# A nanobody against a Bacillaceae STAS domain

A glutamate on one of the target's helices offered a polar foothold beside a stretch of leucine, proline and valine side chains. The target was a STAS domain-containing protein from Bacillaceae, and the binder was a nanobody. Nothing was measured in a lab: every structure and outcome here was computed.

Target sequence: ARRWNHLVNGSFDQLMTDFTEQFQKLMIARLSSQQELISELSCPVILIADTIGTLPLIGSIDTRRTRVILESVPENCVAKRITNLVIDLSGVPIVDTMVAQQLYMLSKTLFLLGIKTVFSGIRPDVAQTSIQLGLDFSEYQTYGSLEQALASMGVTCVIEEAKA

Starting nanobody: QVQLQESGGGLVQPGGSLRLSCAASGSVFSILFMGWYRQVPGKERELVATITKSGNPYFADSARGRFTISRGNAKNTVYLQMNNLKPEDTAVYYCWSLYFDDTFKITWGQGTQVTVSS

Folding the sequences together gives this model.
Amino acid sequence: ARRWNHLVNGSFDQLMTDFTEQFQKLMIARLSSQQELISELSCPVILIADTIGTLPLIGSIDTRRTRVILESVPENCVAKRITNLVIDLSGVPIVDTMVAQQLYMLSKTLFLLGIKTVFSGIRPDVAQTSIQLGLDFSEYQTYGSLEQALASMGVTCVIEEAKA
Amino acid sequence: QVQLQESGGGLVQPGGSLRLSCAASGSVFSILFMGWYRQVPGKERELVATITKSGNPYFADSARGRFTISRGNAKNTVYLQMNNLKPEDTAVYYCWSLYFDDTFKITWGQGTQVTVSS
């Protein structure tokens, strides 16, 4: 009885270990797939007018997200024939060294593709961090809001009168 | 790293045509964009044409309608077909590329001279 109980418990422990390993593998694969989808959806270039687009950046920006941005945003801008892009940072709470350098590389890439960029929503703490890192957004046209940046490009919002 | 080698420049009469080639070597699978800039002596480089990884082209106004840009089968060669050339097109033409190698990097070719003269 003791020998049988020991053998049964040993086999049960191995089955539970195998199950846990397979479950962890499935969960990791699921999370990776969901993270990839979220990354794609969180970097949309939105066409506002004929050749004017916006890139709203919202939330935390990590290394994977910045790589997706640099790979996809210029491609999407060219595909949509965008010549002016507003990069809106109002939803980005923290800009570290890596994020700031990647935003400069994005702007340089877009410039080489013939796309002028401006920034909107740069907060004072982001500006201070950029100075401390030796990055200077003053080389770019910056605006307090997306609306102001779009207005500088001749995009205005006109609400047409609805007929009853 | 990616290295770019240009070819196809030369002397041509107004109204003529040239085809420039830019061959990339090294880490060519990482290339995202390729294109052409040109430089007239004493002036800054100016955009001529670009092409994305998926094959979408973009042209400066001076090139639109006269030039075409394409990528080869392996997508690590870019071609610039220049038609109806004008004396104003005389410049050194530089190929450029954006690629990824631990970080995003921009590289330039050595340049090829295009001269449009009667």
């Amino acid at each position: 009885a003791r020998r049988w109980n020991h053998l049964v418990n040993g086999s049960f422990d191995q089955l539970m270990t195998d199950f846990t390993e397979q479950f962890q593998k499935l969960m990791i694969a699921r999370l990776s797939s969901q993270q990839e989808l979220i990354s794609e959806l969180s970097c949309p270039v939105i066409l506002i007018a004929d050749t004017i687009g916006t890139l709203p950046l919202i939330g935390s920006i990590d290394t994977r997200r910045t790589r997706v941005i640099l790979e996809s945003v210029p491609e999407n801008c060219v595909a949509k024939r965008i010549t002016n892009l507003v990069i809106d940072l109002s939803g980005v709470p923290i800009v570290d060294t890596m994020v700031a350098q990647q935003l400069y590389m994005l702007s340089k890439t877009l410039f080489l593709l013939g796309i002028k960029t401006v920034f909107s929503g740069i907060r004072p703490d982001v500006a201070q961090t950029s100075i401390q890192l030796g990055l200077d957004f003053s080389e770019y046209q910056t605006y307090g809001s997306l609306e102001q940046a779009l207005a500088s490009m001749g995009v205005t919002c006109v609400i047409e009168e609805a007929k009853a | 790293q990616v290295q770019l080698q240009e070819s196809g420049g030369g002397l041509v009469q107004p109204g003529g045509s040239l085809r420039l080639s830019c061959a990339a070597s090294g880490s060519v699978f990482s290339i995202l964009f390729m294109g052409w800039y040109r430089q007239v002596p004493g002036k800054e480089r100016e955009l001529v044409a670009t092409i994305t990884k998926s094959g979408n082209p973009y042209f400066a106004d001076s090139a639109r309608g006269r030039f075409t840009i394409s990528r080869g089968n392996a997508k690590n060669t870019v071609y610039l077909q220049m038609n109806n050339l004008k004396p104003e097109d005389t410049a050194v033409y530089y190929c450029w590329s954006l690629y990824f190698d631990d970080t995003f990097k921009i590289t330039w070719g050595q340049g090829t001279q295009v001269t449009v003269s009667s």

Numbering runs sequentially along each chain rather than following an antibody scheme. Changes are always in the binder, and each mutant was compared with its parent, the best design up to that point.

At the start, the binder's CDR2 loop hydrogen-bonded to that glutamate, target E75. Binder F33, in CDR1, lay against target P74, E75, T109 and L113. CDR3 reached target R67, L70 and E71, while binder Y37, W96, I106 and W108 gathered around target L112.

## 1. F100Y + F104E

F100Y + F104E weakened predicted binding relative to the parent. In CDR3, Y100 kept the old contact with target R67. F104 had covered target R67, L70 and E71, whereas E104 touched only L70 and M105. A carboxylate probably suited this partly greasy, partly acidic patch less well than a ring.

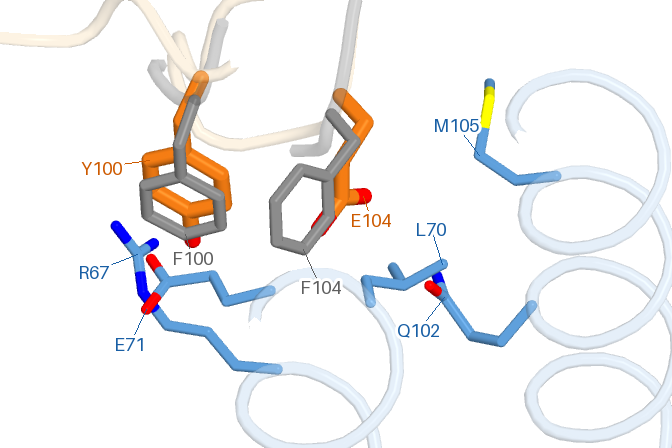
F104E and F100Y near target R67, L70 and E71, with old side chains gray, new ones orange and target residues blue. Throughout, dashed lines are the polar contacts of just the one model drawn; the description keeps to bonds found in a majority of the models.

## 2. L32F + F33M + S54T

Against the parent, L32F + F33M + S54T lost on predicted affinity. It altered the CDR1 residues resting on target E71 and the P74/L113 patch, along with a CDR2 serine bonded to target E75. No reliable pose emerged, so the contacts could not explain the loss.

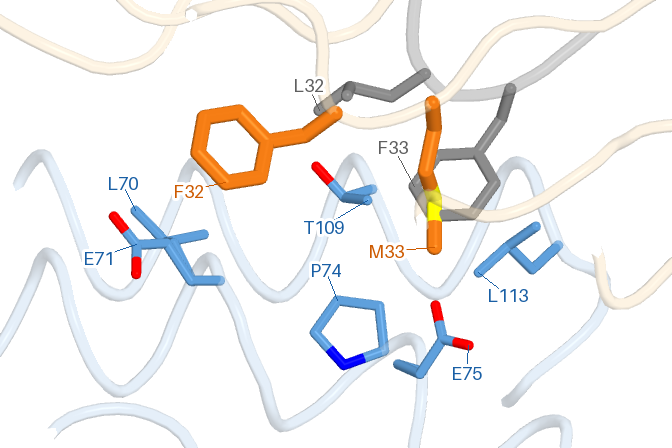
F33M and L32F with target E71, P74, E75 and L113.

## 3. F33R + Y58T + F104W

The F33R + Y58T + F104W mutant was modelled as a far weaker binder than the parent, and its placement was uncertain. Putting a charge where F33 had met nonpolar target residues was a plausible cause. However, the bulkier W104 or the loss of the lightly touching Y58 could also have contributed.

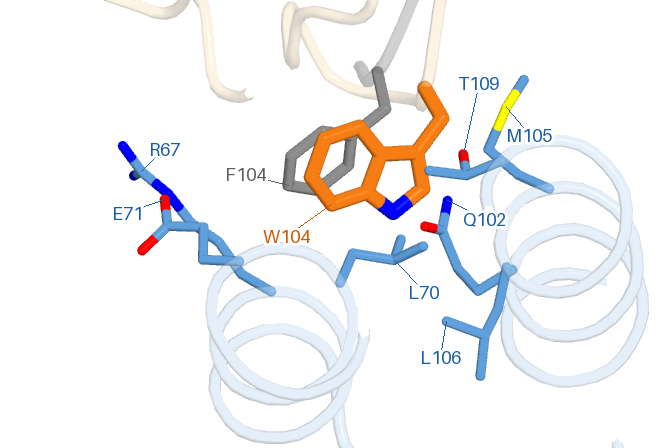
F104W laid onto the parent's pose, near target R67, L70 and E71.

## 4. P57T + Y58M

P57T + Y58M improved predicted binding and became the new parent. In CDR2, T57 only grazed target V78, as the proline had. Y58 had brushed several residues, but M58 settled against target V78 and I115. Flexible, nonpolar methionine may have fitted this edge better, although replacing proline could also have relaxed the loop.

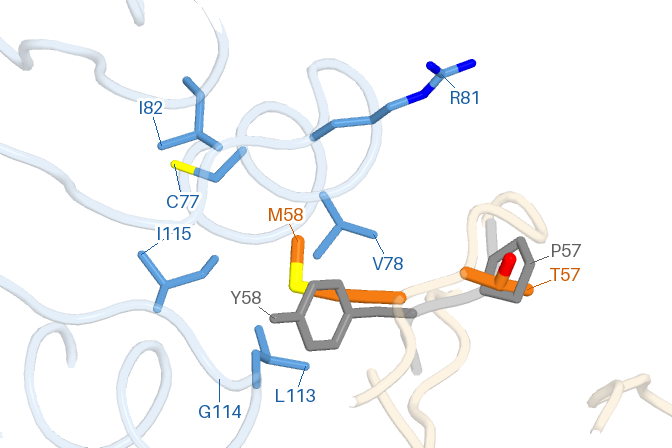
Y58M and P57T beside target V78 and I115.

## 5. T52S + S54R + I106A

T52S + S54R + I106A tied with the parent on predicted affinity and was not kept. S52 retained the hydrogen bond to target E75 but gave up threonine's packing. R54 leaned on E75 without the serine's hydrogen bonds. In CDR3, A106 barely reached target L112, whereas isoleucine had packed against it and target K108. These thinner contacts did not explain the tie.

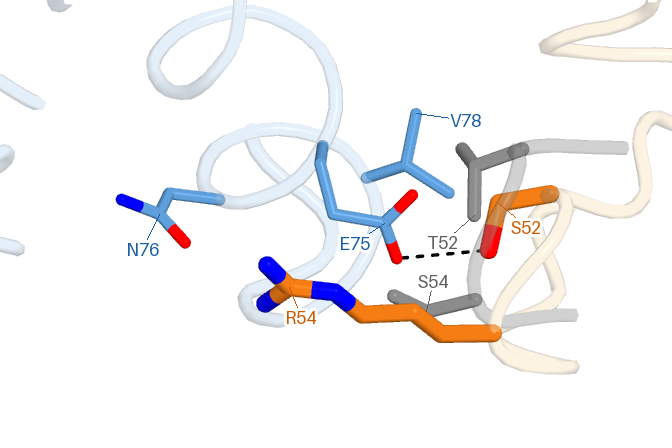
S54R and T52S near target E75 and V78.

## 6. L32H + T52S + D102G

The L32H + T52S + D102G mutant was a stronger predicted binder and replaced the parent. H32 lay against target E71 as leucine had, but offered that acid a more polar neighbor. S52 still bonded to target E75, while binder F33 shifted from target E75 and T109 toward V78.

Neither residue at CDR3 position 102 made steady contact, though glycine may have helped by freeing the loop or removing a negative charge. No single change could be credited, and T52S had already appeared in a tie.

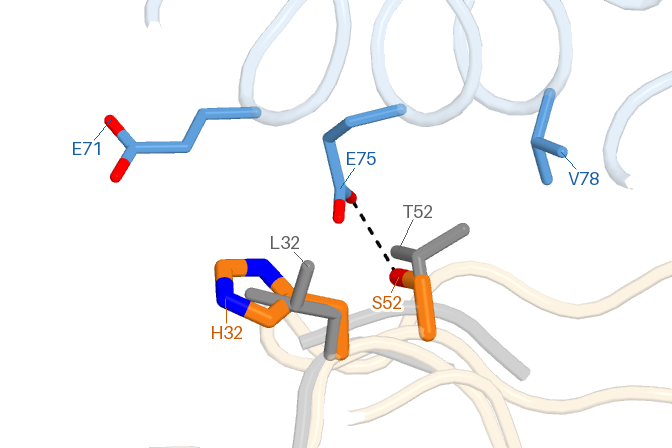
T52S and L32H with target E71, E75 and V78.

## 7. M58F + F100I + F104S

Predicted binding fell with M58F + F100I + F104S. F58 met target T83 instead of V78, and I100 moved from target R67 onto L70 and E71, ground that F104 had held. S104 touched target M105 and bonded to T109. That new bond apparently could not offset the disruption, which included binder I106 losing target M105 and K108.

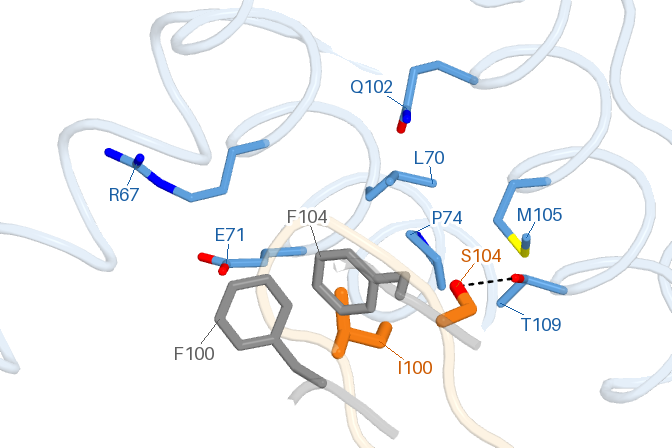
F104S and F100I among target R67, L70, E71, M105 and T109.

## 8. Y99T + T103Y

Y99T + T103Y came out about level with the parent on predicted affinity, so the parent stayed. Neither CDR3 position held a steady target contact before or after, which probably explained the tolerance. Elsewhere, small gains and losses seemed to cancel: binder H32 bonded to target E71, for example, while binder F104 left target L70.

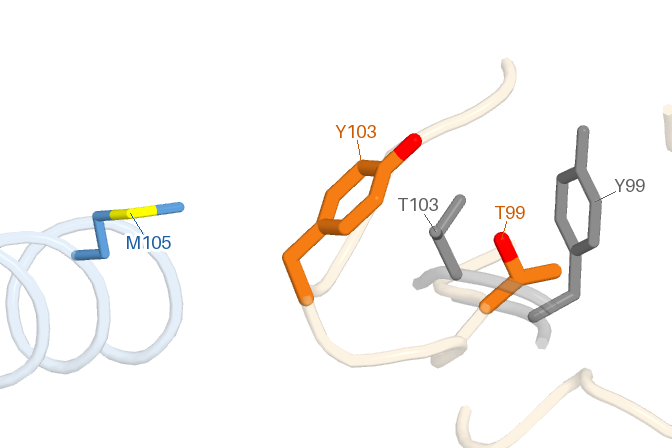
T103Y and Y99T near target M105, with the old binder laid onto the new pose.

## 9. S54N + F100H + F104E

The S54N + F100H + F104E mutant was expected to bind more weakly than the parent. N54 preserved a hydrogen bond to target E75, but H100 only skimmed target R67. E104 kept just L70 of the ring's three target partners and sat close to target E71. Like-charge repulsion probably added to the cost of lost packing.

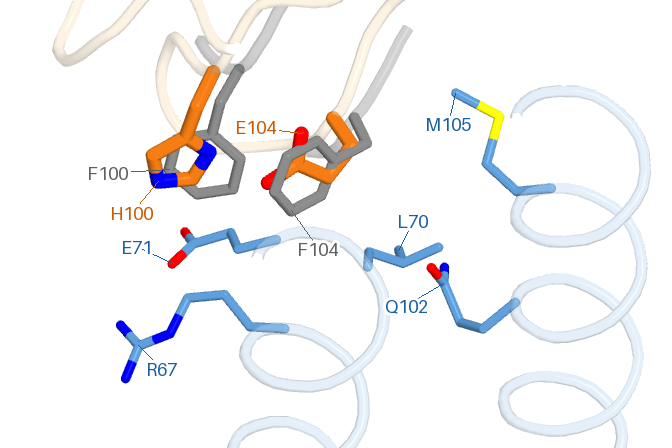
F104E and F100H near target R67, L70 and E71.

## 10. T103Y + F104Y

T103Y + F104Y lowered predicted affinity. Y103 merely brushed target Q102. Y104 bonded to the backbone of target E71 and packed against E71, P74 and T109, leaving R67 and L70. Since T103Y had been tolerated in mutant 8, F104Y was the likelier cause: even one added hydroxyl seemed to displace the ring.

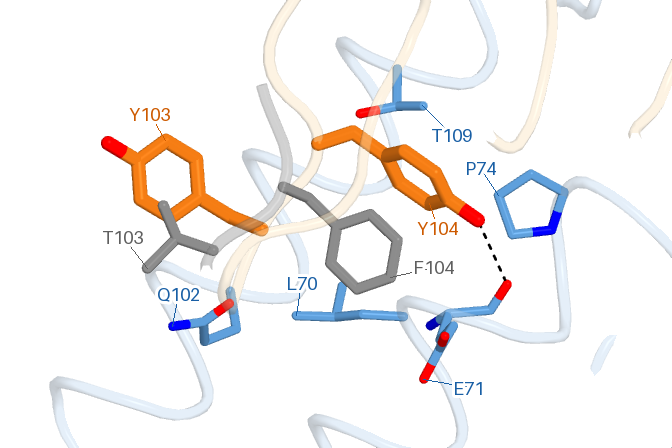
F104Y and T103Y near target L70, E71, P74 and T109, with the old binder laid onto the new pose.

## 11. S52Y + S54R

Against the parent, S52Y + S54R lost heavily on predicted affinity. Y52 spread over target E75, V78 and L113, and R54 formed a salt bridge with E75, but both serine hydrogen bonds to that acid disappeared. S54R had been part of an earlier tie, so suspicion fell on tyrosine crowding a place suited to a small hydroxyl side chain.

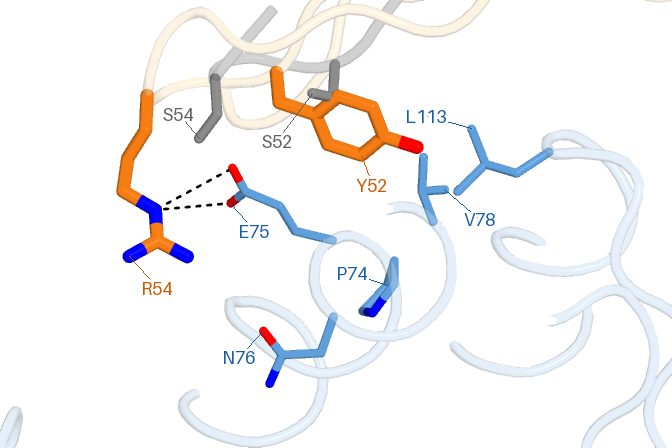
S52Y and S54R around target E75, V78 and L113.

## 12. T50Q + F100W

The T50Q + F100W mutant was a weaker binder in the prediction. In CDR2, Q50 kept the packing on target L113 and added a hydrogen bond to its backbone. W100 still rested on target R67. The contacts did not account for the decline, though both replacements were larger.

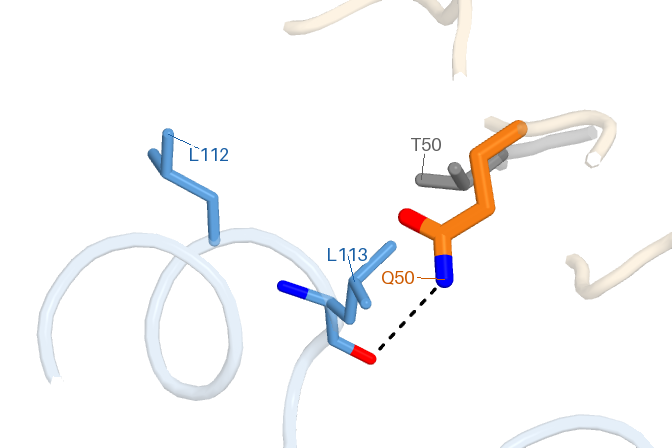
T50Q beside target L112 and L113.

## 13. F33Y + F104I

F33Y + F104I sharply weakened predicted binding. Y33 bonded to the backbone of target E75 and kept L113, but lost P74 and V78. I104 touched only target M105, and binder I106 and W108 also lost contacts. Altering both phenylalanines seemed to loosen packing across the site, though the blame could not be divided.

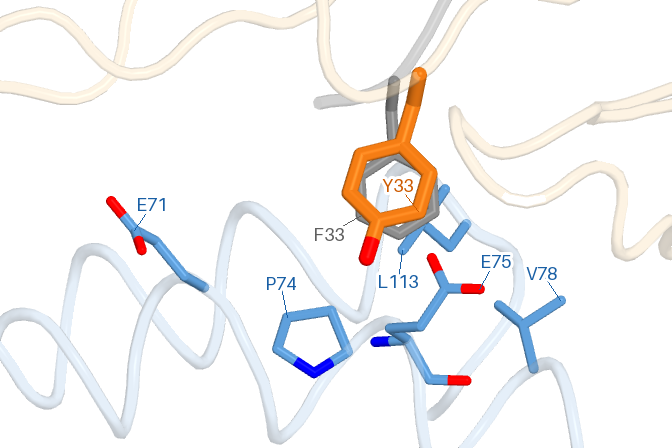
F33Y with target P74, E75, V78 and L113.

## 14. M58N + I106V

M58N + I106V fell behind the parent on predicted affinity. Polar N58 gave up target V78 and scarcely touched L113, while the shorter V106 held target L112 but lost M105 and K108. Binder N56 also lost its bond to target E75. Because alanine at 106 had been part of a tie, the loss of methionine may have mattered more.

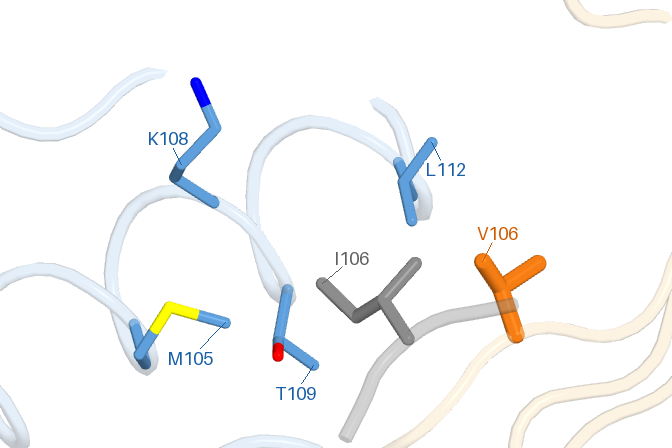
I106V near target M105, K108 and L112.

## 15. H32Y + T57R + F100Y

The H32Y + T57R + F100Y mutant was predicted to bind about as well as the parent and was not adopted. Y32 added a hydrogen bond to its packing on target E71, R57 remained barely in touch with target V78, and Y100 stayed on target R67. This tolerance of F100Y suggested that F104E had driven the loss in mutant 1.

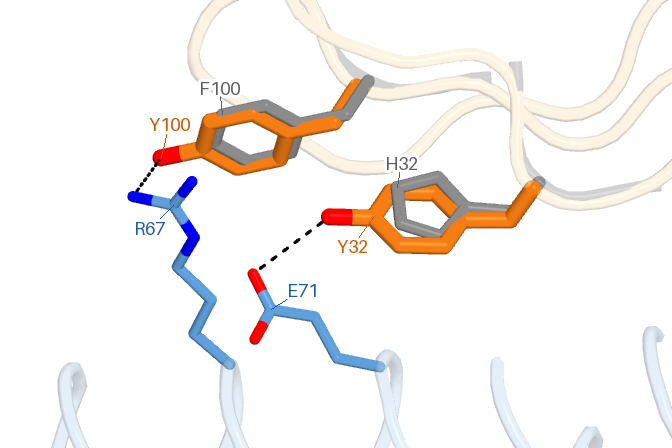
H32Y and F100Y with target R67 and E71.

## 16. F33G + K53G + K105R

Predicted binding dropped steeply with F33G + K53G + K105R, and the mutant could not be placed with confidence. The two binder lysines had only grazed target E75 and M105, respectively, whereas F33 had packed against target P74, V78 and L113. Removing that ring was the likeliest cause, although two new glycines may also have loosened the loops.

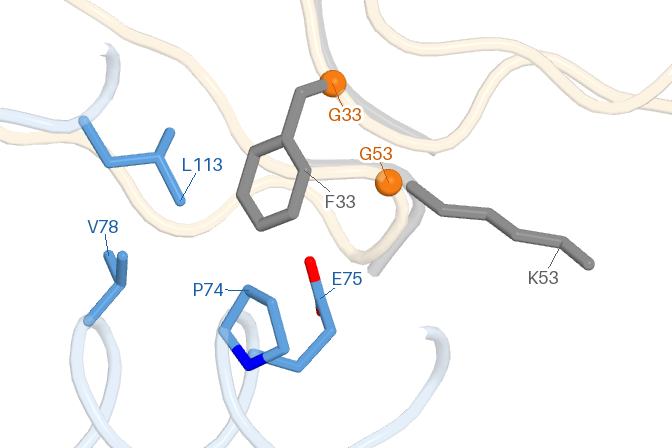
F33G and K53G near target P74, E75, V78 and L113.

## The final design

Mutant 6 was the best overall, carrying L32H + T52S + P57T + Y58M + D102G. Its predicted binding was far better than that of the starting nanobody, and its modelled interface was moderately confident.

Final sequence: QVQLQESGGGLVQPGGSLRLSCAASGSVFSIHFMGWYRQVPGKERELVATISKSGNTMFADSARGRFTISRGNAKNTVYLQMNNLKPEDTAVYYCWSLYFDGTFKITWGQGTQVTVSS

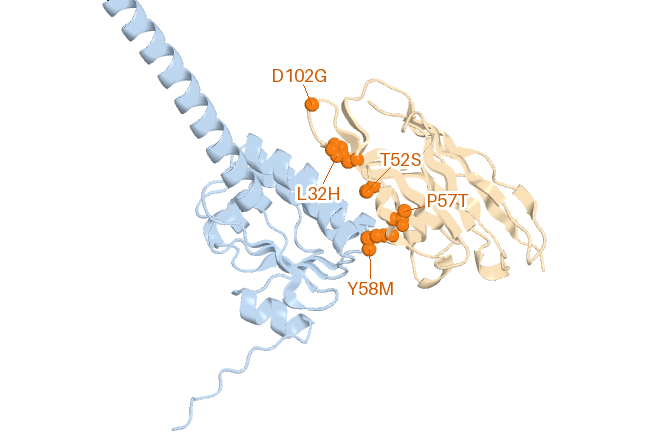
The whole final complex, with the target pale blue, the binder pale orange and side chains that differ from the start as orange spheres.

## What this target wants from a binder

The predictions favored phenylalanine at binder 33, against target P74, V78 and L113, and at binder 104, against target R67, L70 and E71. Every mutant that replaced either ring fared worse, though always alongside other changes.

Around target E75, they favored small hydrogen-bonding side chains: binder S52, S54 and N56, with some latitude at 54. Methionine at binder 58 suited target V78. Histidine or tyrosine served at binder 32 beside target E71, as did phenylalanine or tyrosine at binder 100 beside target R67.

The best design also covered target L112 and L113 with binder Y37, T50, W96, I106 and W108, although Y37, W96 and W108 were never varied. Binder 57, 99 and 103 appeared tolerant.

The predictions argued against an acid at binder 104, bulk at binder 52, and giving up nonpolar packing in exchange for an extra hydrogen bond.